Designing a minibinder against a bacterial XRE family transcriptional regulator

The target is a bacterial transcriptional regulator of the XRE family, possibly a single domain of it.

Target sequence: MKKQVEMCLGDQIRSERYRKNLSQLSLSQQCGLHRSYIGLIERGEKNITVINCMKVANALGISLSELIARVESSLISRDCLAEVS

Starting binder: SSSPEEEEEEEEERRRNRRRLRFQIIAFREFLDFLRRFSREARREGASRSVQREIRRLQRRFRRRLRRLEARLARR

Predicted starting complex, target first:
């Protein structure tokens, strides 16, 4: 379950980065964060801090609230139901 | 009313729906834990008051959604 939230957040950040045609390096530069940190976050391998999450959202041109709403929607989607047998 | 096969299909659908709902509830509880961590960090790290209010608003909204999901599970 913890893996699901962090994975969903990473997926939403990656998806929006792709939409903006940004590399991980470019996004990291806009956020003032290290490229490797962006990579870890996108893969769900690190718990992003709230300050850094806001920096990432701002660099992507979306609000923190919008990013979090997308994570919520992803958690409710069919992908979150894949464990039902 | 209906044949035994139709009753089994209906019961299986109800079981799938209950499992789906339980999974959503677990996911929302985990999400609220995530937001509680964000709230603590925002206070500790000195995030602006507007950011802190935004996180609290999100917590309240998701708490209400979770309560509705739990009520739906109780109704079956």
């Amino acid at each position: 379950m913890k893996k699901q939230v962090e994975m969903c957040l990473g997926d939403q950040i990656r998806s929006e980065r792709y939409r903006k045609n940004l590399s991980q390096l470019s996004l990291s530069q806009q956020c003032g964060l290290h490229r490797s940190y962006i990579g870890l976050i996108e893969r769900g391998e690190k718990n992003i801090t709230v300050i850094n999450c806001m920096k990432v959202a701002n660099a992507l041109g979306i609000s923190l609230s919008e990013l979090i709403a997308r994570v919520e929607s992803s958690l409710i989607s069919r992908d979150c139901l894949a464990e039902v047998s | 009313s209906s044949s035994p096969e139709e009753e089994e299909e209906e019961e299986e659908e109800r079981r799938r729906n209950r499992r789906r709902l339980r999974f959503q509830i677990i996911a929302f509880r985990e999400f609220l834990d995530f937001l509680r961590r964000f709230s603590r960090e925002a206070r500790r790290e000195g995030a602006s008051r507007s950011v802190q209010r935004e996180i609290r608003r999100l917590q309240r909204r998701f708490r209400r959604r979770l309560r509705r999901l739990e009520a739906r599970l109780a109704r079956r």

All structures here are computed, and every binding outcome is a prediction drawn from them, not a measurement.

Step 1. Three binder residues change together: Phe28 to His, Arg37 to Tyr and Glu54 to Ile. In the starting design, the first reference, Phe28 rests on target Ile76, Arg37 hydrogen bonds to the Ile48 backbone, and Glu54 hydrogen bonds to Ser65. With these changes, the complex is predicted to form less readily. The variant cannot be placed reliably on the target. Lost hydrogen bonds may contribute, but no single change can be blamed. The reference stays.

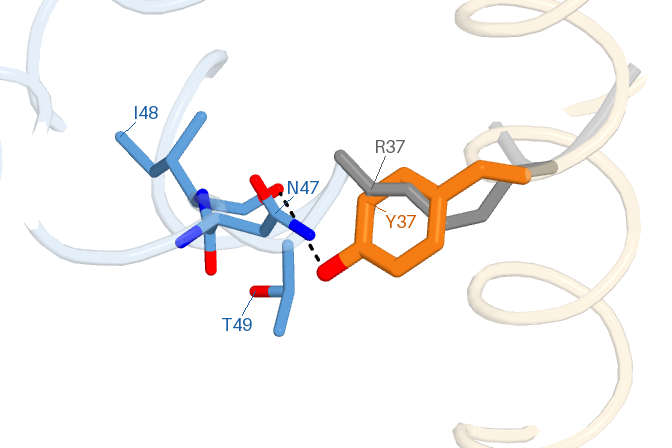
Arg37 to Tyr near target Asn47, Ile48 and Thr49, with the old side chain in gray, the new one in orange and target residues in blue. The close-ups each come from a single predicted structure, whose polar contacts are dashed; the text goes by what most predictions agree on, which may be fewer bonds.

Step 2. Ile26 to Val shortens a side chain in the binder's first helix that touches target Met1. By prediction, this variant may well bind as tightly as the reference. Val26 makes no lasting contact, which suggests that the touch on Met1 is worth little. The change is not kept.

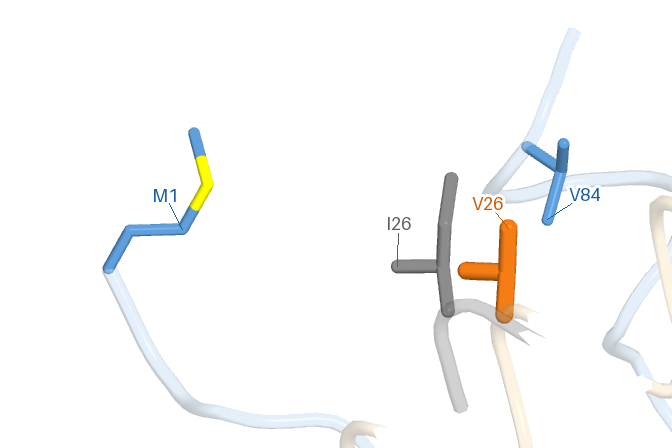
Ile26 to Val, with target Met1 and Val84.

Step 3. Phe31 to Glu puts a charge in place of a first-helix ring lying against target Val5, Ile68, Val71 and Leu75. Predicted binding should be about the same. Glu31 hydrogen bonds to the backbone of target Glu72 and lies along Glu72 and Leu75. These contacts may offset the lost hydrophobic packing, although such tolerance is surprising on a largely nonpolar patch. Phe31 stays.

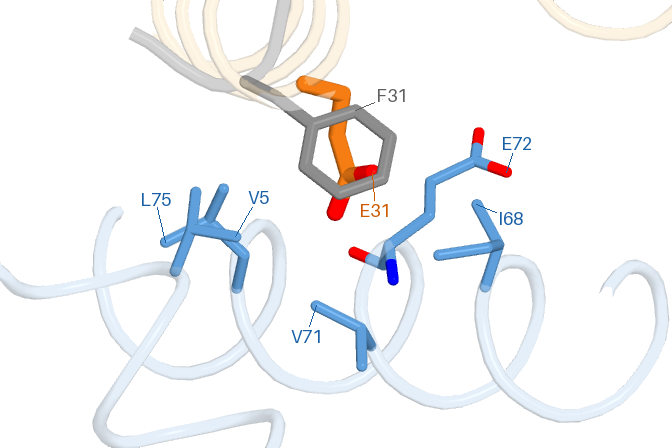
Phe31 to Glu among target Val5, Ile68, Val71, Glu72 and Leu75.

Step 4. Phe38 to Gln replaces the first-helix ring that sits against target Ile48, Thr49, Val50 and Cys53. The change is expected to weaken binding. No dependable binding pose emerges. A flexible, polar amide is probably a poor substitute for a broad nonpolar ring here, and since the change comes alone, the loss belongs to position 38. The reference stays.

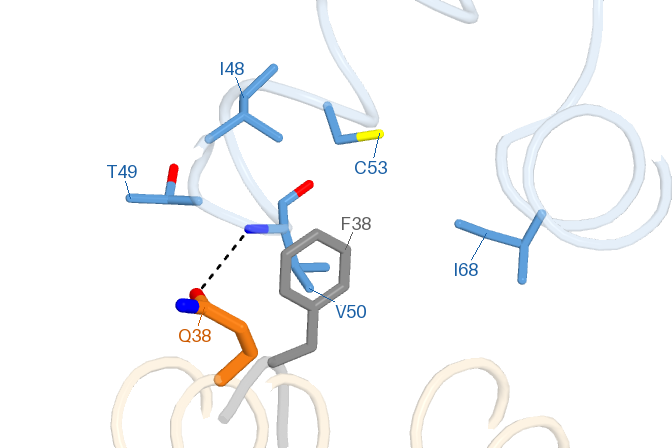
Phe38 to Gln, with target Ile48, Thr49, Val50, Cys53 and Ile68.

Step 5. Phe62 to Thr, in the binder's second helix, removes a ring that leans on target Glu72. The predicted outcome is a gain in binding. Thr62 only grazes Glu72, so new contacts do not explain the gain. A bulky ring may sit poorly beside the carboxylate, and a small polar residue may let the helix settle better. This variant becomes the reference.

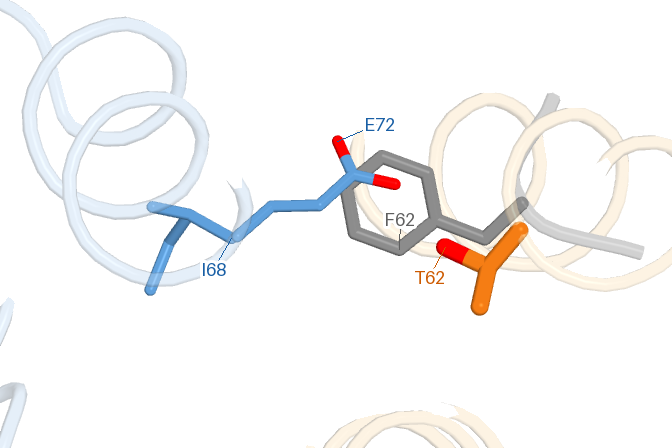
Phe62 to Thr beside target Ile68 and Glu72.

Step 6. The changes are Glu45 to Val, Ile55 to Glu and Arg65 to Ala. Binder Glu45 rests on target Ile51, Ile55 brushes Val50, and Arg65 forms a salt bridge with Glu72. In the prediction, the altered binder forms its complex less readily. Val45 hardly reaches Ile51, while Glu55 and Ala65 hold no steady contact. Losing the salt bridge is a plausible cause, but the other changes also give up contact. None is kept.

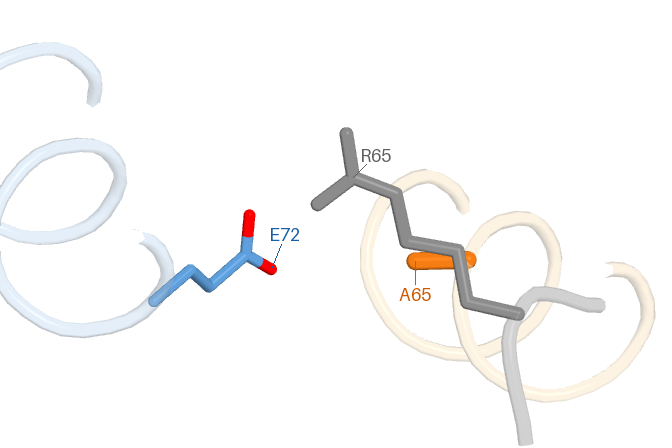
Arg65 to Ala opposite target Glu72.

Step 7. Glu54 to Gln removes the charge from a second-helix residue that lies against target Ser65 and hydrogen bonds to it. Taken alone, the variant is likely to match the reference in predicted binding. Gln54 remains against Ser65 and bonds to its backbone. An amide can still hydrogen bond, so the negative charge appears unnecessary. Glu54 stays.

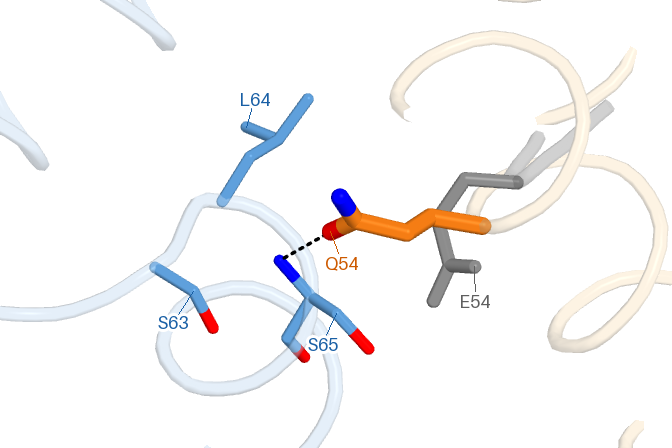
Glu54 to Gln near target Ser63, Leu64 and Ser65.

Step 8. Ala27 to Thr, Val51 to Ile and Leu58 to Phe enlarge three binder side chains, which touch target Leu75, Met54 and Ile68 respectively. Together they should make predicted binding much tighter. Thr27 and Ile51 keep the same partners, while Phe58 spreads across target Ser65, Ile68, Ala69 and Glu72. Elsewhere, binder Glu41 gains contact with Thr49, and Phe28 loses contact with Glu72. Fuller coverage of the target helix by the new ring is the likeliest reason, though no variant isolates it. All three changes enter the reference.

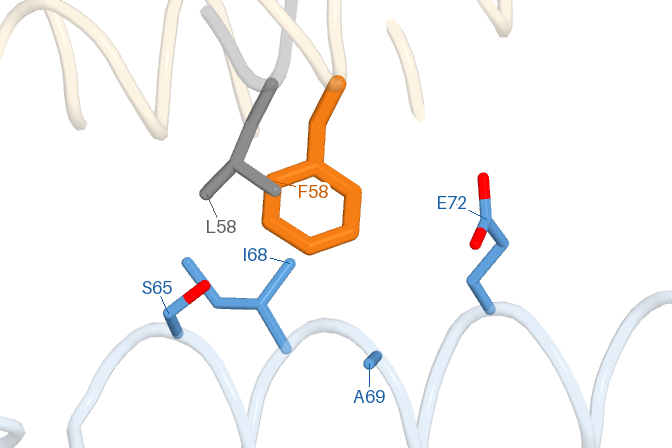
Leu58 to Phe, with target Ser65, Ile68, Ala69 and Glu72.

Step 9. Phe23 to Trp enlarges a first-helix ring that now only skims target Asp79. It is expected to leave binding about as it is. Trp23 reaches Val84, near the end of the target chain. That end may be too mobile to reward extra packing. The reference stays.

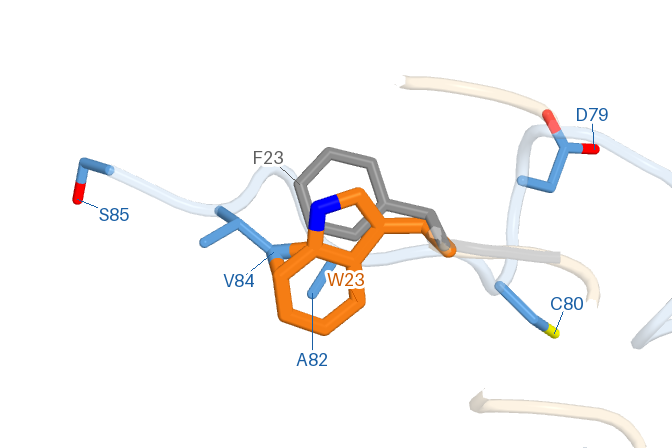
Phe23 to Trp near target Asp79, Cys80, Ala82, Val84 and Ser85.

Step 10. Three binder rings change: Phe34 to Ser, Phe38 to Tyr and Phe58 to Gln. Phe34 covers target Val5, Glu6 and Leu9, Phe38 covers Ile48, Thr49, Val50, Cys53 and Ile68, and Phe58 lies along the helix around Ile68. The computed outcome is a large loss of binding. Ser34 scarcely meets Val5, and Gln58 retains only Ile68. Tyr38 hydrogen bonds to the Ile48 backbone and keeps Thr49, Val50 and Cys53, but leaves Ile68. Binder Leu35 picks up Ile68, and Glu54 loses its bond to Ser65. Thinning the nonpolar surface in several places probably costs far more than the new contacts return. The changes are dropped.

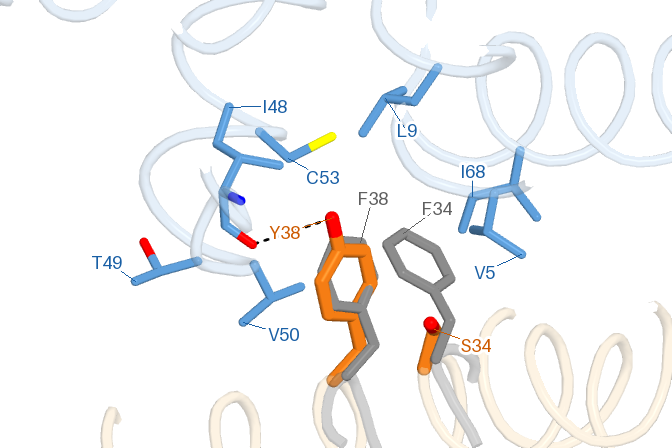
Phe38 to Tyr and Phe34 to Ser, with target Val5, Leu9, Ile48, Thr49, Val50, Cys53 and Ile68.

Step 11. Phe28 to Leu, Phe31 to Asp and Glu41 to Lys all fall in the binder's first helix. Phe28 touches target Leu75 and Ile76, Phe31 spans Val5, Ile68, Val71, Glu72 and Leu75, and Glu41 rests on Thr49 and Val50, bonding to the Val50 backbone. The complex is predicted to form far less readily. The binder's position becomes uncertain, so no new contacts can be read. Lysine cannot accept a backbone hydrogen bond as glutamate can, which may matter. Glu was tolerated at position 31 in step 3, so charge there is not a sufficient explanation, though the shorter Asp may fit worse. The reference stays.

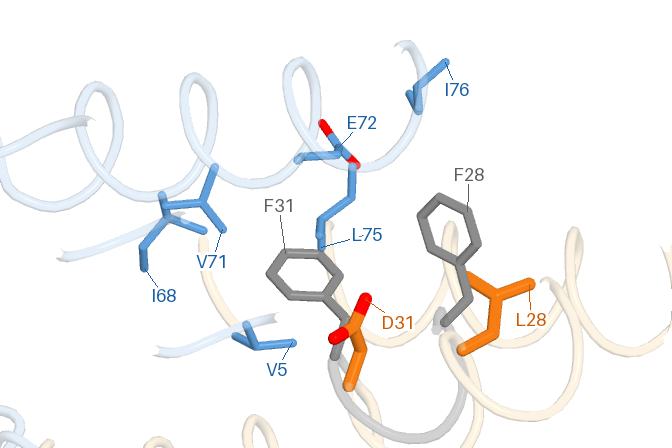
Phe31 to Asp and Phe28 to Leu, with the variant laid onto the earlier design's pose beside target Val5, Ile68, Val71, Glu72, Leu75 and Ile76.

Step 12. Phe34 to Met exchanges the binder ring on target Val5, Glu6 and Leu9 for a flexible nonpolar chain. The modelled variant may well bind as tightly as the reference. Met34 keeps only Val5, and binder Phe38 loses Thr49, but Glu30 gains Val5 and Leu35 gains Ile68. Neighbors seem to compensate, so an aromatic ring is apparently optional here. Phe34 stays.

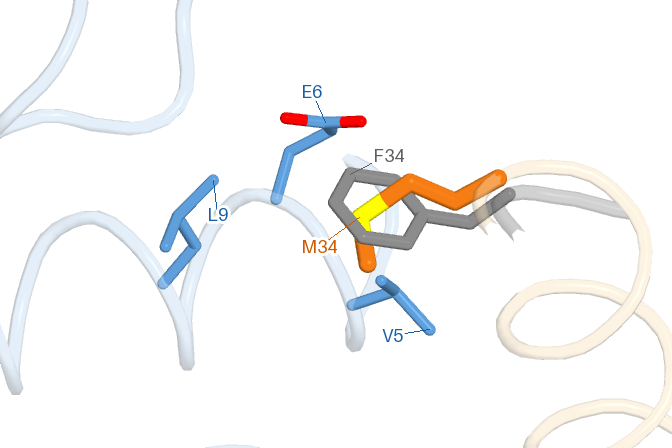
Phe34 to Met against target Val5, Glu6 and Leu9.

Step 13. Glu5 to Val alters a residue near the binder's N-terminus that has no regular contact with the target. It should make no real difference to predicted binding. The valine is also out of reach, which probably explains the result. Binder Glu54 loses its hydrogen bond to target Ser65 without evident cost. The change is not kept.

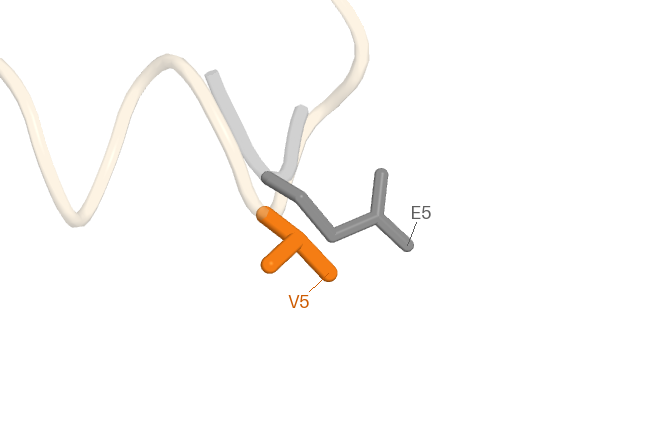
Glu5 to Val, with the old binder laid onto the new pose and no target residue close enough to draw.

Step 14. Phe23 to Asp places a short acid where the binder ring skims target Asp79. Binding is expected to stay much the same. Asp23 has no persistent partner, while binder Thr27 gains a hydrogen bond to target Gln4. With both Trp and Asp tolerated, position 23 looks peripheral. The reference stays.

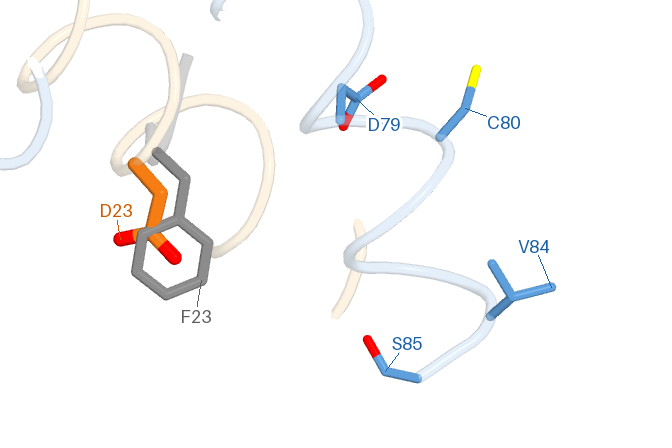
Phe23 to Asp near target Asp79, Cys80, Val84 and Ser85.

Step 15. The changes are Arg37 to Leu, Phe38 to Leu and Glu54 to Leu. Binder Arg37 forms a salt bridge with target Glu6 and bonds to the Ile48 backbone, Phe38 covers the patch from Ile48 to Cys53 along with Ile68, and Glu54 bonds to Ser65. The result is a predicted loss of binding. Leu37 makes only glancing contact with Asn47, Leu38 retains just Val50, and Leu54 rests on Leu64 and Ser65. Leucine cannot supply the side-chain hydrogen bonds and covers less than the ring. The reduced coverage at 38 agrees with step 4, though the causes cannot be separated. None is kept.

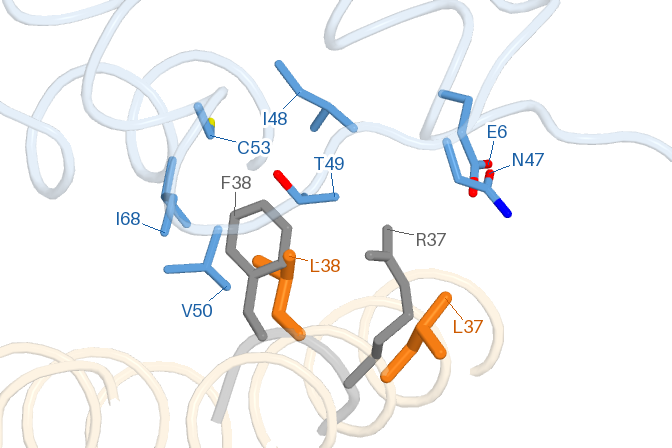
Phe38 to Leu and Arg37 to Leu, with target Glu6, Asn47, Ile48, Thr49, Val50, Cys53 and Ile68.

Step 16. Ile26 to Arg, Phe28 to His and Phe34 to Met come together. Binder Ile26 has no steady partner, Phe28 touches target Leu75 and Ile76, and Phe34 covers Val5, Glu6 and Leu9. The complex is predicted to form about as readily as before. Arg26 stays clear of the target, His28 keeps Leu75, and Met34 keeps Val5. Binder Thr27 trades Leu75 for Gln4, Glu30 gains Val5, and Phe38 loses Thr49. Tolerance of His28 suggests that the loss in step 1 owes more to position 37 or 54, although the reference has since changed. The reference stays.

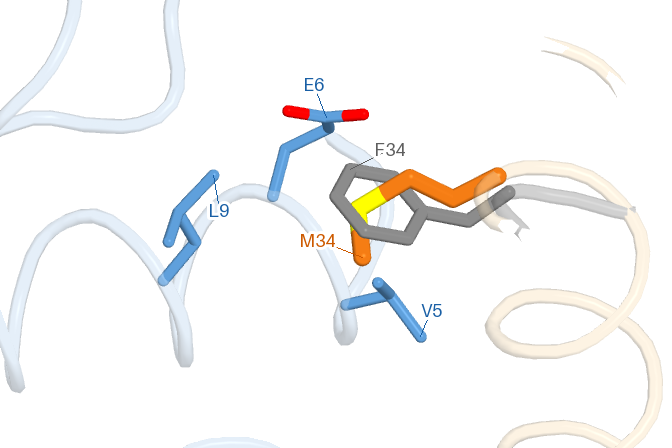
Phe34 to Met, with target Val5, Glu6 and Leu9.

The best design overall is the reference from step 8, carrying Ala27 to Thr, Val51 to Ile, Leu58 to Phe and Phe62 to Thr. It is predicted to bind far better than the start, with a confidently modelled interface.

Final binder: SSSPEEEEEEEEERRRNRRRLRFQIITFREFLDFLRRFSREARREGASRSIQREIRRFQRRTRRRLRRLEARLARR

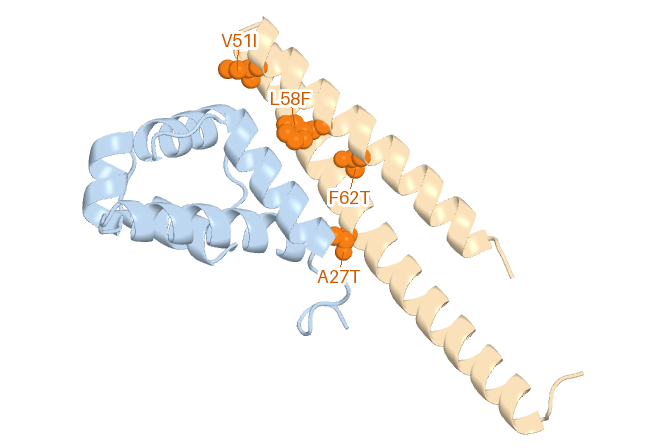
The whole final complex, with the target in pale blue, the binder in pale orange and the side chains that differ from the start as orange spheres.

The predictions favor a binder whose helices lay nonpolar side chains over target Val5, Ile48 to Cys53, and Ile68 to Ile76. The clearest preference is Phe at binder position 38, where every variant with a replacement loses predicted binding. They also favor Phe58 over target Ile68 and Ala69, introduced together with Thr27 and Ile51, and a small polar residue at 62 in place of a ring beside Glu72. Phe28, Phe31 and Phe34 complete the packing but allow some latitude: His at 28, Glu at 31 and Met at 34 are each tolerated in some setting.

Around this core, the final model has binder Arg37 pairing with target Glu6 and the Ile48 backbone, Glu41 bonding to the Val50 backbone, Gln24 bonding to Asp79, Arg61 pairing with Glu72, and Arg65 resting on Ile76. Positions 37, 41 and 65 are changed only in groups, so the case for keeping them is suggestive. Glu or Gln serves at 54, and the changes tried at 5, 23 and 26 matter little. The predictions argue against a smaller or polar side chain at 38, against making several interface rings polar at once, and against stripping several hydrogen-bonding side chains together.